# Mutating a minibinder against SsrA-binding protein

Target, SsrA-binding protein from Pseudomonadota: MNITENRKAYHNYFIEDKYEAGISLQGWEVKAIKQNRVQLQESYIIIRNSEIFIVGMHISPLHTASKITDIDPKRNRKMLLKAKEINKLIGKVDQKGYSLVPLNLHFKNNLIKVEFALGKGKKSYDKRESLKNKEWNREKERLFKFSR

Starting binder: SNEEAEVLVIDNGDEGIISILYENLDDESDVVQENIEWELVDGLVQAEARIISESGKMGEIAKEIKAFVEEIKGKYEFEEFLALLLEKIRELFQ

Backbone model:
Amino acid sequence: MNITENRKAYHNYFIEDKYEAGISLQGWEVKAIKQNRVQLQESYIIIRNSEIFIVGMHISPLHTASKITDIDPKRNRKMLLKAKEINKLIGKVDQKGYSLVPLNLHFKNNLIKVEFALGKGKKSYDKRESLKNKEWNREKERLFKFSR
Amino acid sequence: SNEEAEVLVIDNGDEGIISILYENLDDESDVVQENIEWELVDGLVQAEARIISESGKMGEIAKEIKAFVEEIKGKYEFEEFLALLLEKIRELFQ
């Protein structure tokens, strides 16, 4: 069951591989997410010291959480993924232009899960290389839109 | 209009990518990306389409486009291939 979708990820990245991970949450965060008080649009995923985190995900506290003194709506949250899988992602994300991007939050067996992707930025040029090759790039990219 | 396709064409000369983002504005979760990697072989477009989600209403449209790519690959030079592809998308979104 979908909780929230990060549609901007599909606009900004060529999505290649999808992955799913758990997420380490505080009790007030779980309650808030169940009431859709969560935003993914400004979030991203990092790997540090062989651990994986979602950064910049905002969770708005419920009124019942007003008595909790350690509320941080944008704290870094550890994602739950096996060490072997994290190590594989480290190698893939080291490639130029690649990032780990959150796609959605959803429920699986009453647990909150993060679906995320290995994506290549659609504007993935190194700025130094872009300046050197800028004159040819405008003729090579075209954009078309259709609607019904 | 509640359904959209945005087509980004990247042409690196002898190869490139056509990336299609399908969106259903009535259903937040009905979003699909399709990436068509292409290259010229003897002046003709060889292509492989990959759909990043095959579910939902947009997923069904993406499948039709994938089948169309399989139908026309190997038969046309790039500008003809692109024109046929864009016309097929337009037909599905009329």

All structures and binding effects described here were predicted; none were measured.

## 1. L8F+L21W

Variant L8F+L21W had far lower predicted affinity than the starting binder, which remained the template. In the binder's first strand, L8 had rested against target F14 and L143; in its second, L21 had met target Y10 and H11. The mutant could not be placed reliably on the target. The larger rings may have crowded these surfaces, but neither mutation was tested alone.

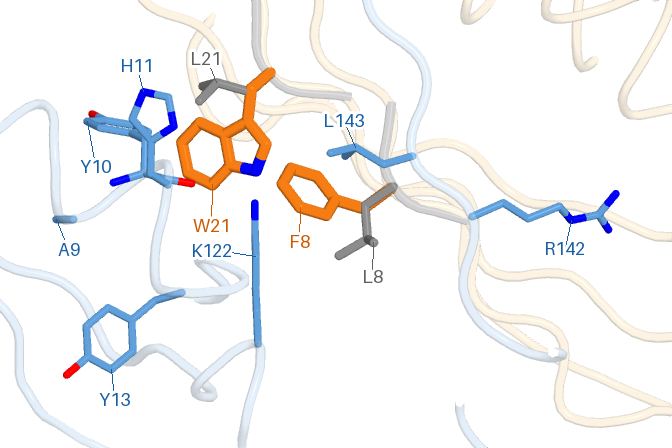
L8F+L21W overlaid on the template's pose near target Y10, H11 and L143, with old side chains gray, new ones orange and target residues blue. Here and below, any dashes link polar atoms that lie close in one sampled model; the text follows the consensus of the predictions, so the two can differ.

## 2. S1Y+V9I+I17G

Judged against the template, S1Y+V9I+I17G greatly diminished predicted binding. Binder S1 had touched target S147 and R148, V9 had paired backbones with target R142 while contacting F144, and I17 had covered target F14. No dependable complex emerged. Glycine removes a hydrophobic contact and tends to destabilize strands, making I17G a plausible but unproven culprit.

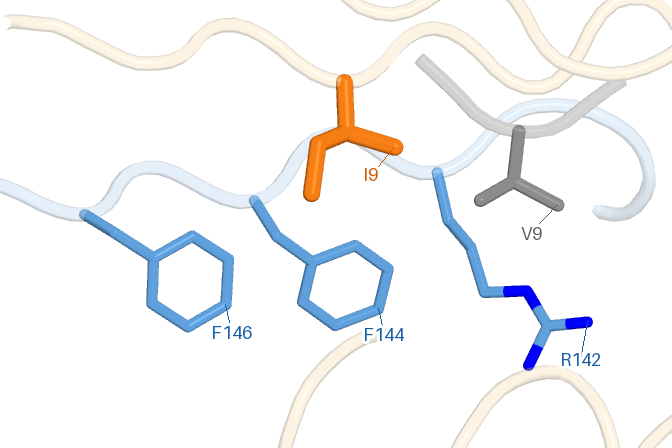
V9I overlaid on the template's pose beside target R142, F144 and F146.

## 3. D27S+Q33R

With D27S+Q33R, computed affinity fell sharply. Binder loop residue D27 had made a backbone hydrogen bond with target R7. Q33, in the third strand, had hydrogen-bonded to the target backbone at Y10, Y13 and I15. Glutamine's amide both donates and accepts hydrogen bonds, whereas arginine's longer side chain only donates. That mismatch may have mattered, though there was no trustworthy pose to check.

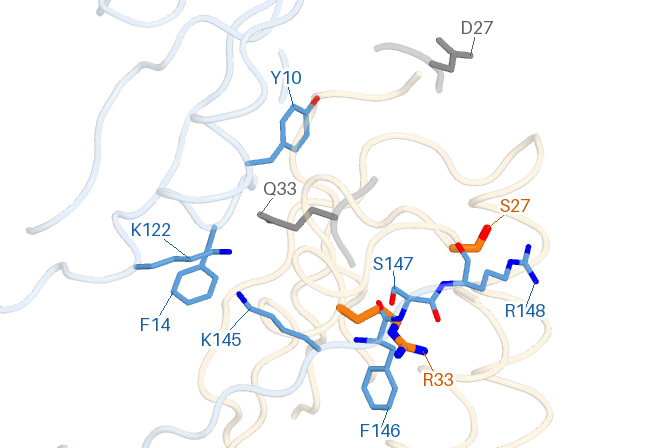
D27S+Q33R overlaid on the template's pose, with target Y10, F14 and F146 among the residues shown.

## 4. L21V

The takeaway for L21V: predicted binding improved, and this became the template. Valine kept the contacts with target Y10 and H11. Binder E6 now reached target H11, and D11 gained a salt bridge to target R142, although some contacts with target F14, I15 and K18 disappeared. A compact, strand-favoring side chain probably let the neighbors settle while preserving the hydrophobic contact.

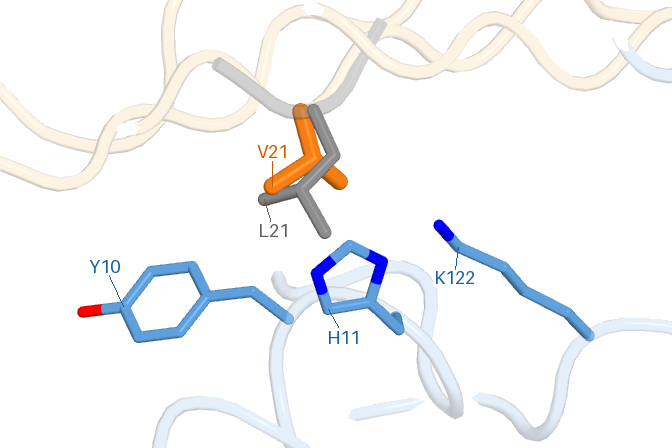
L21V beside target Y10, H11 and K122.

## 5. V21L+N35I

When V21L+N35I went into the binder, modelled affinity dropped steeply. V21 had sat against target Y10 and H11, while third-strand N35 had only grazed target F14 and I15. The binder shifted, neither new residue held a consistent contact, and E6 lost target H11. Undoing L21V presumably contributed, but the share due to N35I was unresolved.

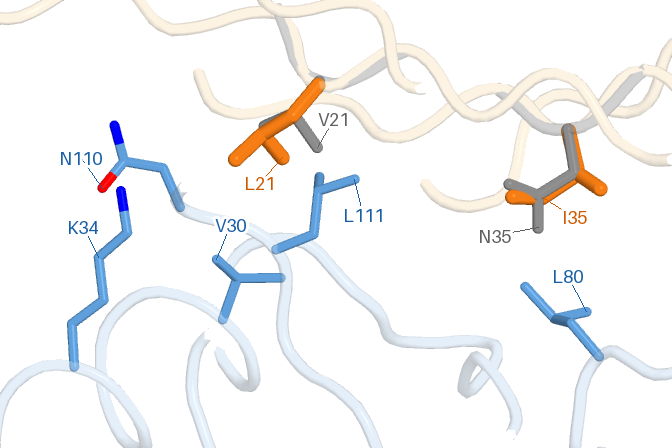
V21L+N35I with the old binder overlaid on the new pose, near target V30, K34 and L111.

## 6. S1Q+E23F+I52T

In short, the prediction for S1Q+E23F+I52T was much worse. Second-strand E23 had formed a salt bridge with target R7 and a hydrogen bond with H11, neither of which phenylalanine's ring can replace. Binder S1 and I52 had touched the target's C-terminus and I15, respectively. Losing the polar pairings was a reasonable explanation, but the mutant gave no reliable pose.

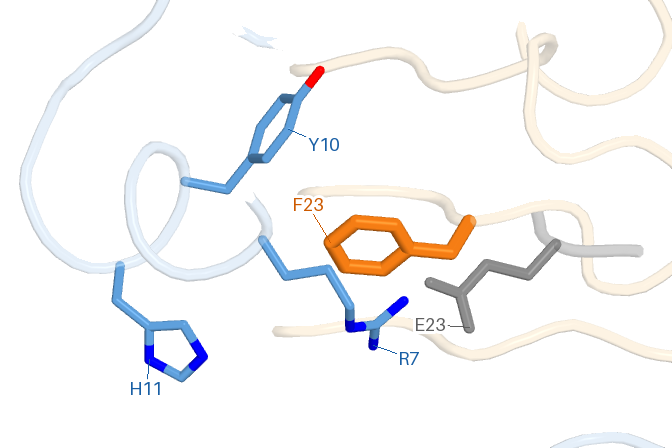
E23F beside target R7, Y10 and H11.

## 7. E23Q+V31P

Variant E23Q+V31P had higher predicted affinity, and both mutations were carried forward. Q23 gave up the salt bridge but hydrogen-bonded to target R7 and H11, suggesting that polarity mattered more than charge here. Binder loop position 31 exchanged contacts with target E5 and Y10 for R7 and Y10. Nearby, binder E28 and D30 gained hydrogen bonds to target N2, and S29 gained one to target R7. Proline may have stiffened the loop in a useful shape, though the credit could not be divided.

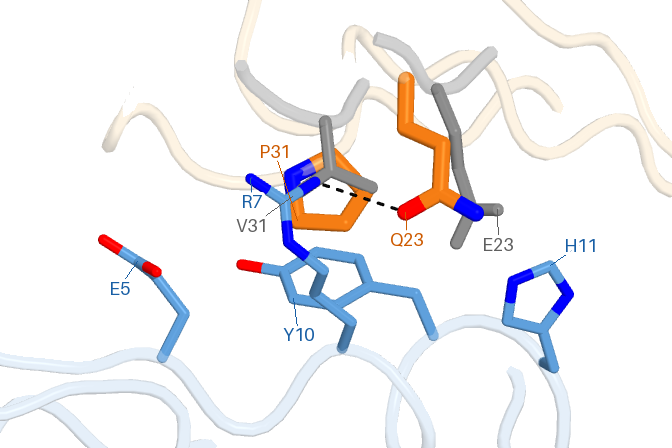
E23Q+V31P beside target E5, R7, Y10 and H11.

## 8. E28K

Against the new template, E28K conferred much weaker computed binding. E28 had made a backbone hydrogen bond with target N2, whereas lysine found no lasting partner. Binder S29 also lost its bond to target R7, Q23 its bond to H11, and D11 its salt bridge to R142. A positive charge in a loop bordering target R7 may have unsettled the wider interface.

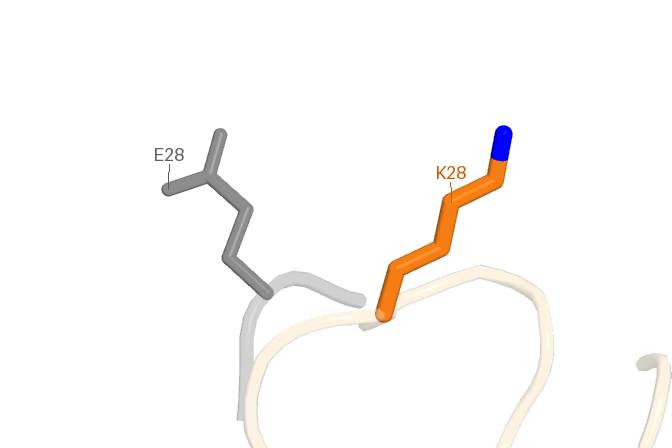
E28K with the old binder overlaid on the new pose and no target residue close enough to draw.

## 9. N2H+D11S+D30F

With N2H+D11S+D30F, expected affinity fell a long way. Binder N2 had made little contact, but D11 had paired backbones with target K140 and formed a salt bridge with R142. Loop residue D30 had hydrogen-bonded to target N2 and N104 and leaned on Y10. The model found no convincing complex. Removing both carboxylates plausibly cost more than was gained by relieving D30's closeness to the acidic target E115.

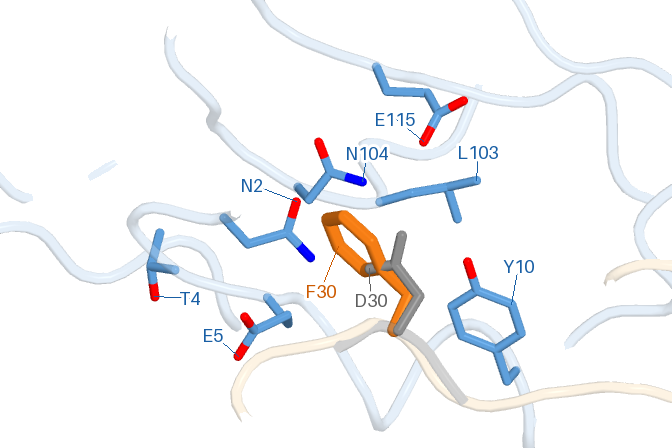
D30F overlaid on the template's pose near target N2, Y10, N104 and E115.

## 10. L25M+E28N+I52T

The upshot for L25M+E28N+I52T: predicted binding improved, and all three loop mutations joined the template. M25 only brushed target R7, N28 kept the backbone bond with target N2, and T52 still lay against target I15. Binder D30 lost target Y10 and S53 lost target K18, so the contacts did not explain the gain. Accepting T52 here made it a less likely cause of the drop in design 6.

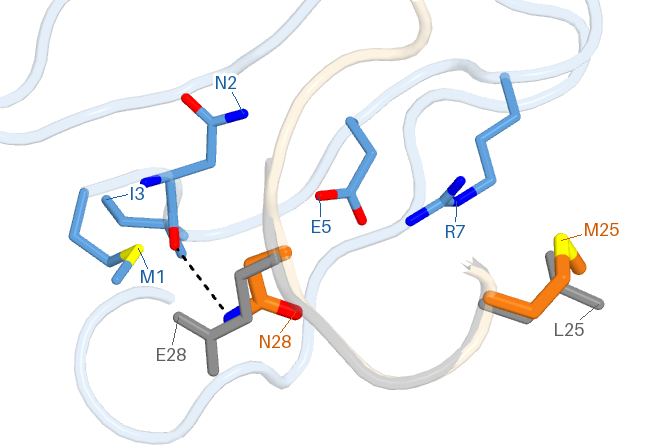
L25M+E28N near target N2, E5 and R7.

## 11. D11L

When D11L was introduced, modelled affinity held about level, and the template kept aspartate. Leucine preserved the first strand's backbone bond with target K140 and added packing against that residue, but gave up the salt bridge to target R142. The two effects may have cancelled. Either way, this charge appeared dispensable, which cautioned against blaming design 9 on its loss alone.

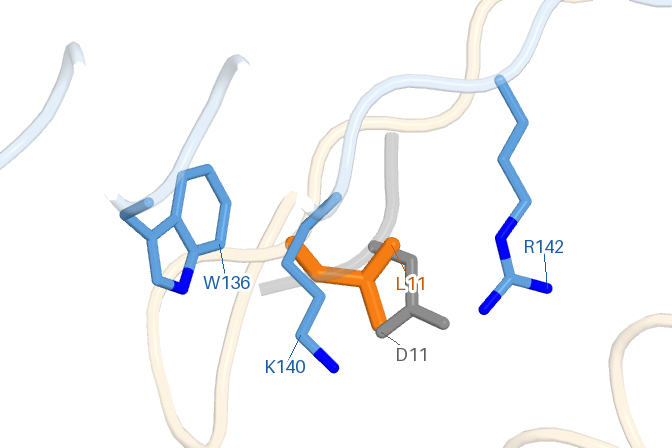
D11L beside target W136, K140 and R142.

## 12. A5W+I10W

Summed up briefly, A5W+I10W was predicted to be far worse. Both positions lay in the binder's first strand, where A5 had paired backbones with target F146 and nestled against it, and I10 had touched target E139. No credible binding arrangement remained. One or both tryptophans may have been too bulky for close strand pairing.

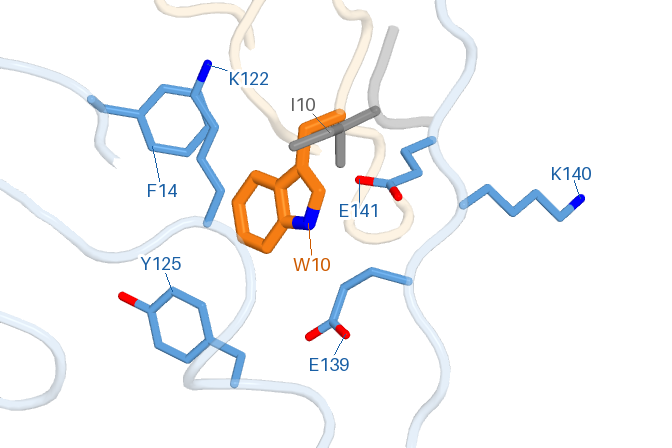
I10W near target F14, K122, Y125 and E139.

## 13. N12R+T52Y

Variant N12R+T52Y showed far lower computed affinity than the template. Binder loop residue N12 had scarcely reached target E139, while T52 had contacted target I15. The mutant's placement was too uncertain to reveal a cause. Arginine might have been repelled by nearby target lysines, or tyrosine might have overfilled a spot that accepted isoleucine and threonine.

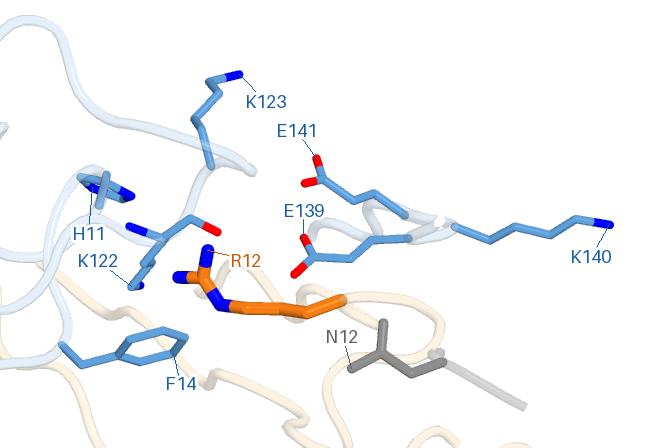
N12R overlaid on the template's pose near target K122, K123, E139 and K140.

## 14. E3K+E6L+F93L

Compared with the template, E3K+E6L+F93L diminished predicted binding. In the first strand, K3 kept its backbone bond with target R148 but replaced a salt bridge with neighboring positive charges. L6 still touched target H11, L143 and K145, without glutamate's hydrogen bond or salt bridge. In the second helix, L93 reached only target F146, whereas phenylalanine had also covered S147 and R148. Any of these losses could have outweighed the gains, which included a salt bridge from binder E4 to target K145.

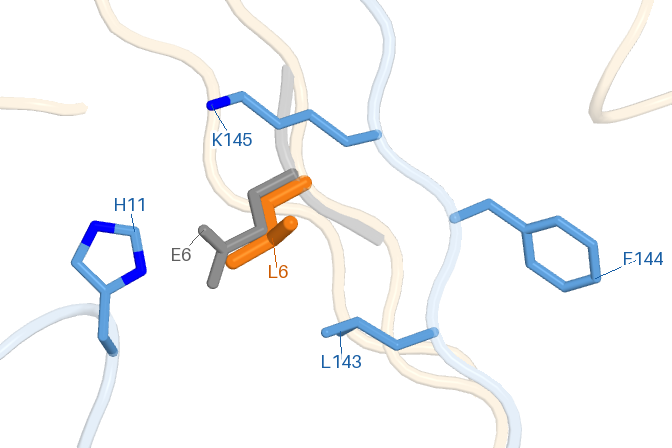
E6L beside target H11, L143, F144 and K145.

## 15. V21S

With V21S, predicted affinity fell heavily. Valine had contacted target Y10 and H11, but serine merely skimmed Y10. Hydrogen bonds from binder S19 to target K122 and from Q23 to target H11 also vanished. Since valine beat both leucine and serine in single-mutation comparisons, this position seemed to need a compact hydrophobic side chain.

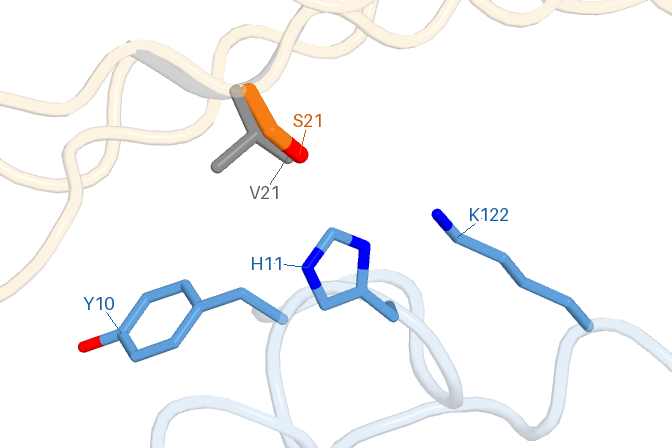
V21S beside target Y10, H11 and K122.

## The final binder and what the target wants

Design 10 was the best overall, carrying L21V+E23Q+L25M+E28N+V31P+I52T, and was predicted to bind far better than the start.

Final sequence: SNEEAEVLVIDNGDEGIISIVYQNMDDNSDPVQENIEWELVDGLVQAEARITSESGKMGEIAKEIKAFVEEIKGKYEFEEFLALLLEKIRELFQ

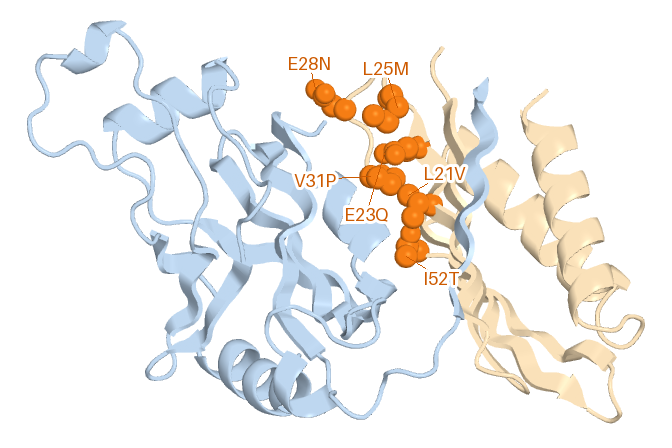
The final complex, with the target pale blue, the binder pale orange and side chains that differ from the start as orange spheres.

The predictions favored a first strand that paired with the target's C-terminal stretch, through binder positions 3, 5, 7, 9 and 11 opposite target R148, F146, F144, R142 and K140. Glutamates at binder positions 3 and 6 complemented that basic stretch, while position 11 took aspartate or leucine. Hydrophobic L86, I89 and F93 in the binder's second helix covered target F146.

Around target R7, Y10 and H11, the clearest preference was for valine at binder position 21. The favored designs also had a hydrogen-bonding side chain at 23, proline at 31 and glutamine at 33 to engage the target backbone, although none of those was tested alone.

The predictions argued directly against serine at 21 and lysine at 28. Less certainly, because the mutations came in groups, they disfavored new aromatic bulk at the interface, glycine at 17 and added positive charge at 3, 12 or 33.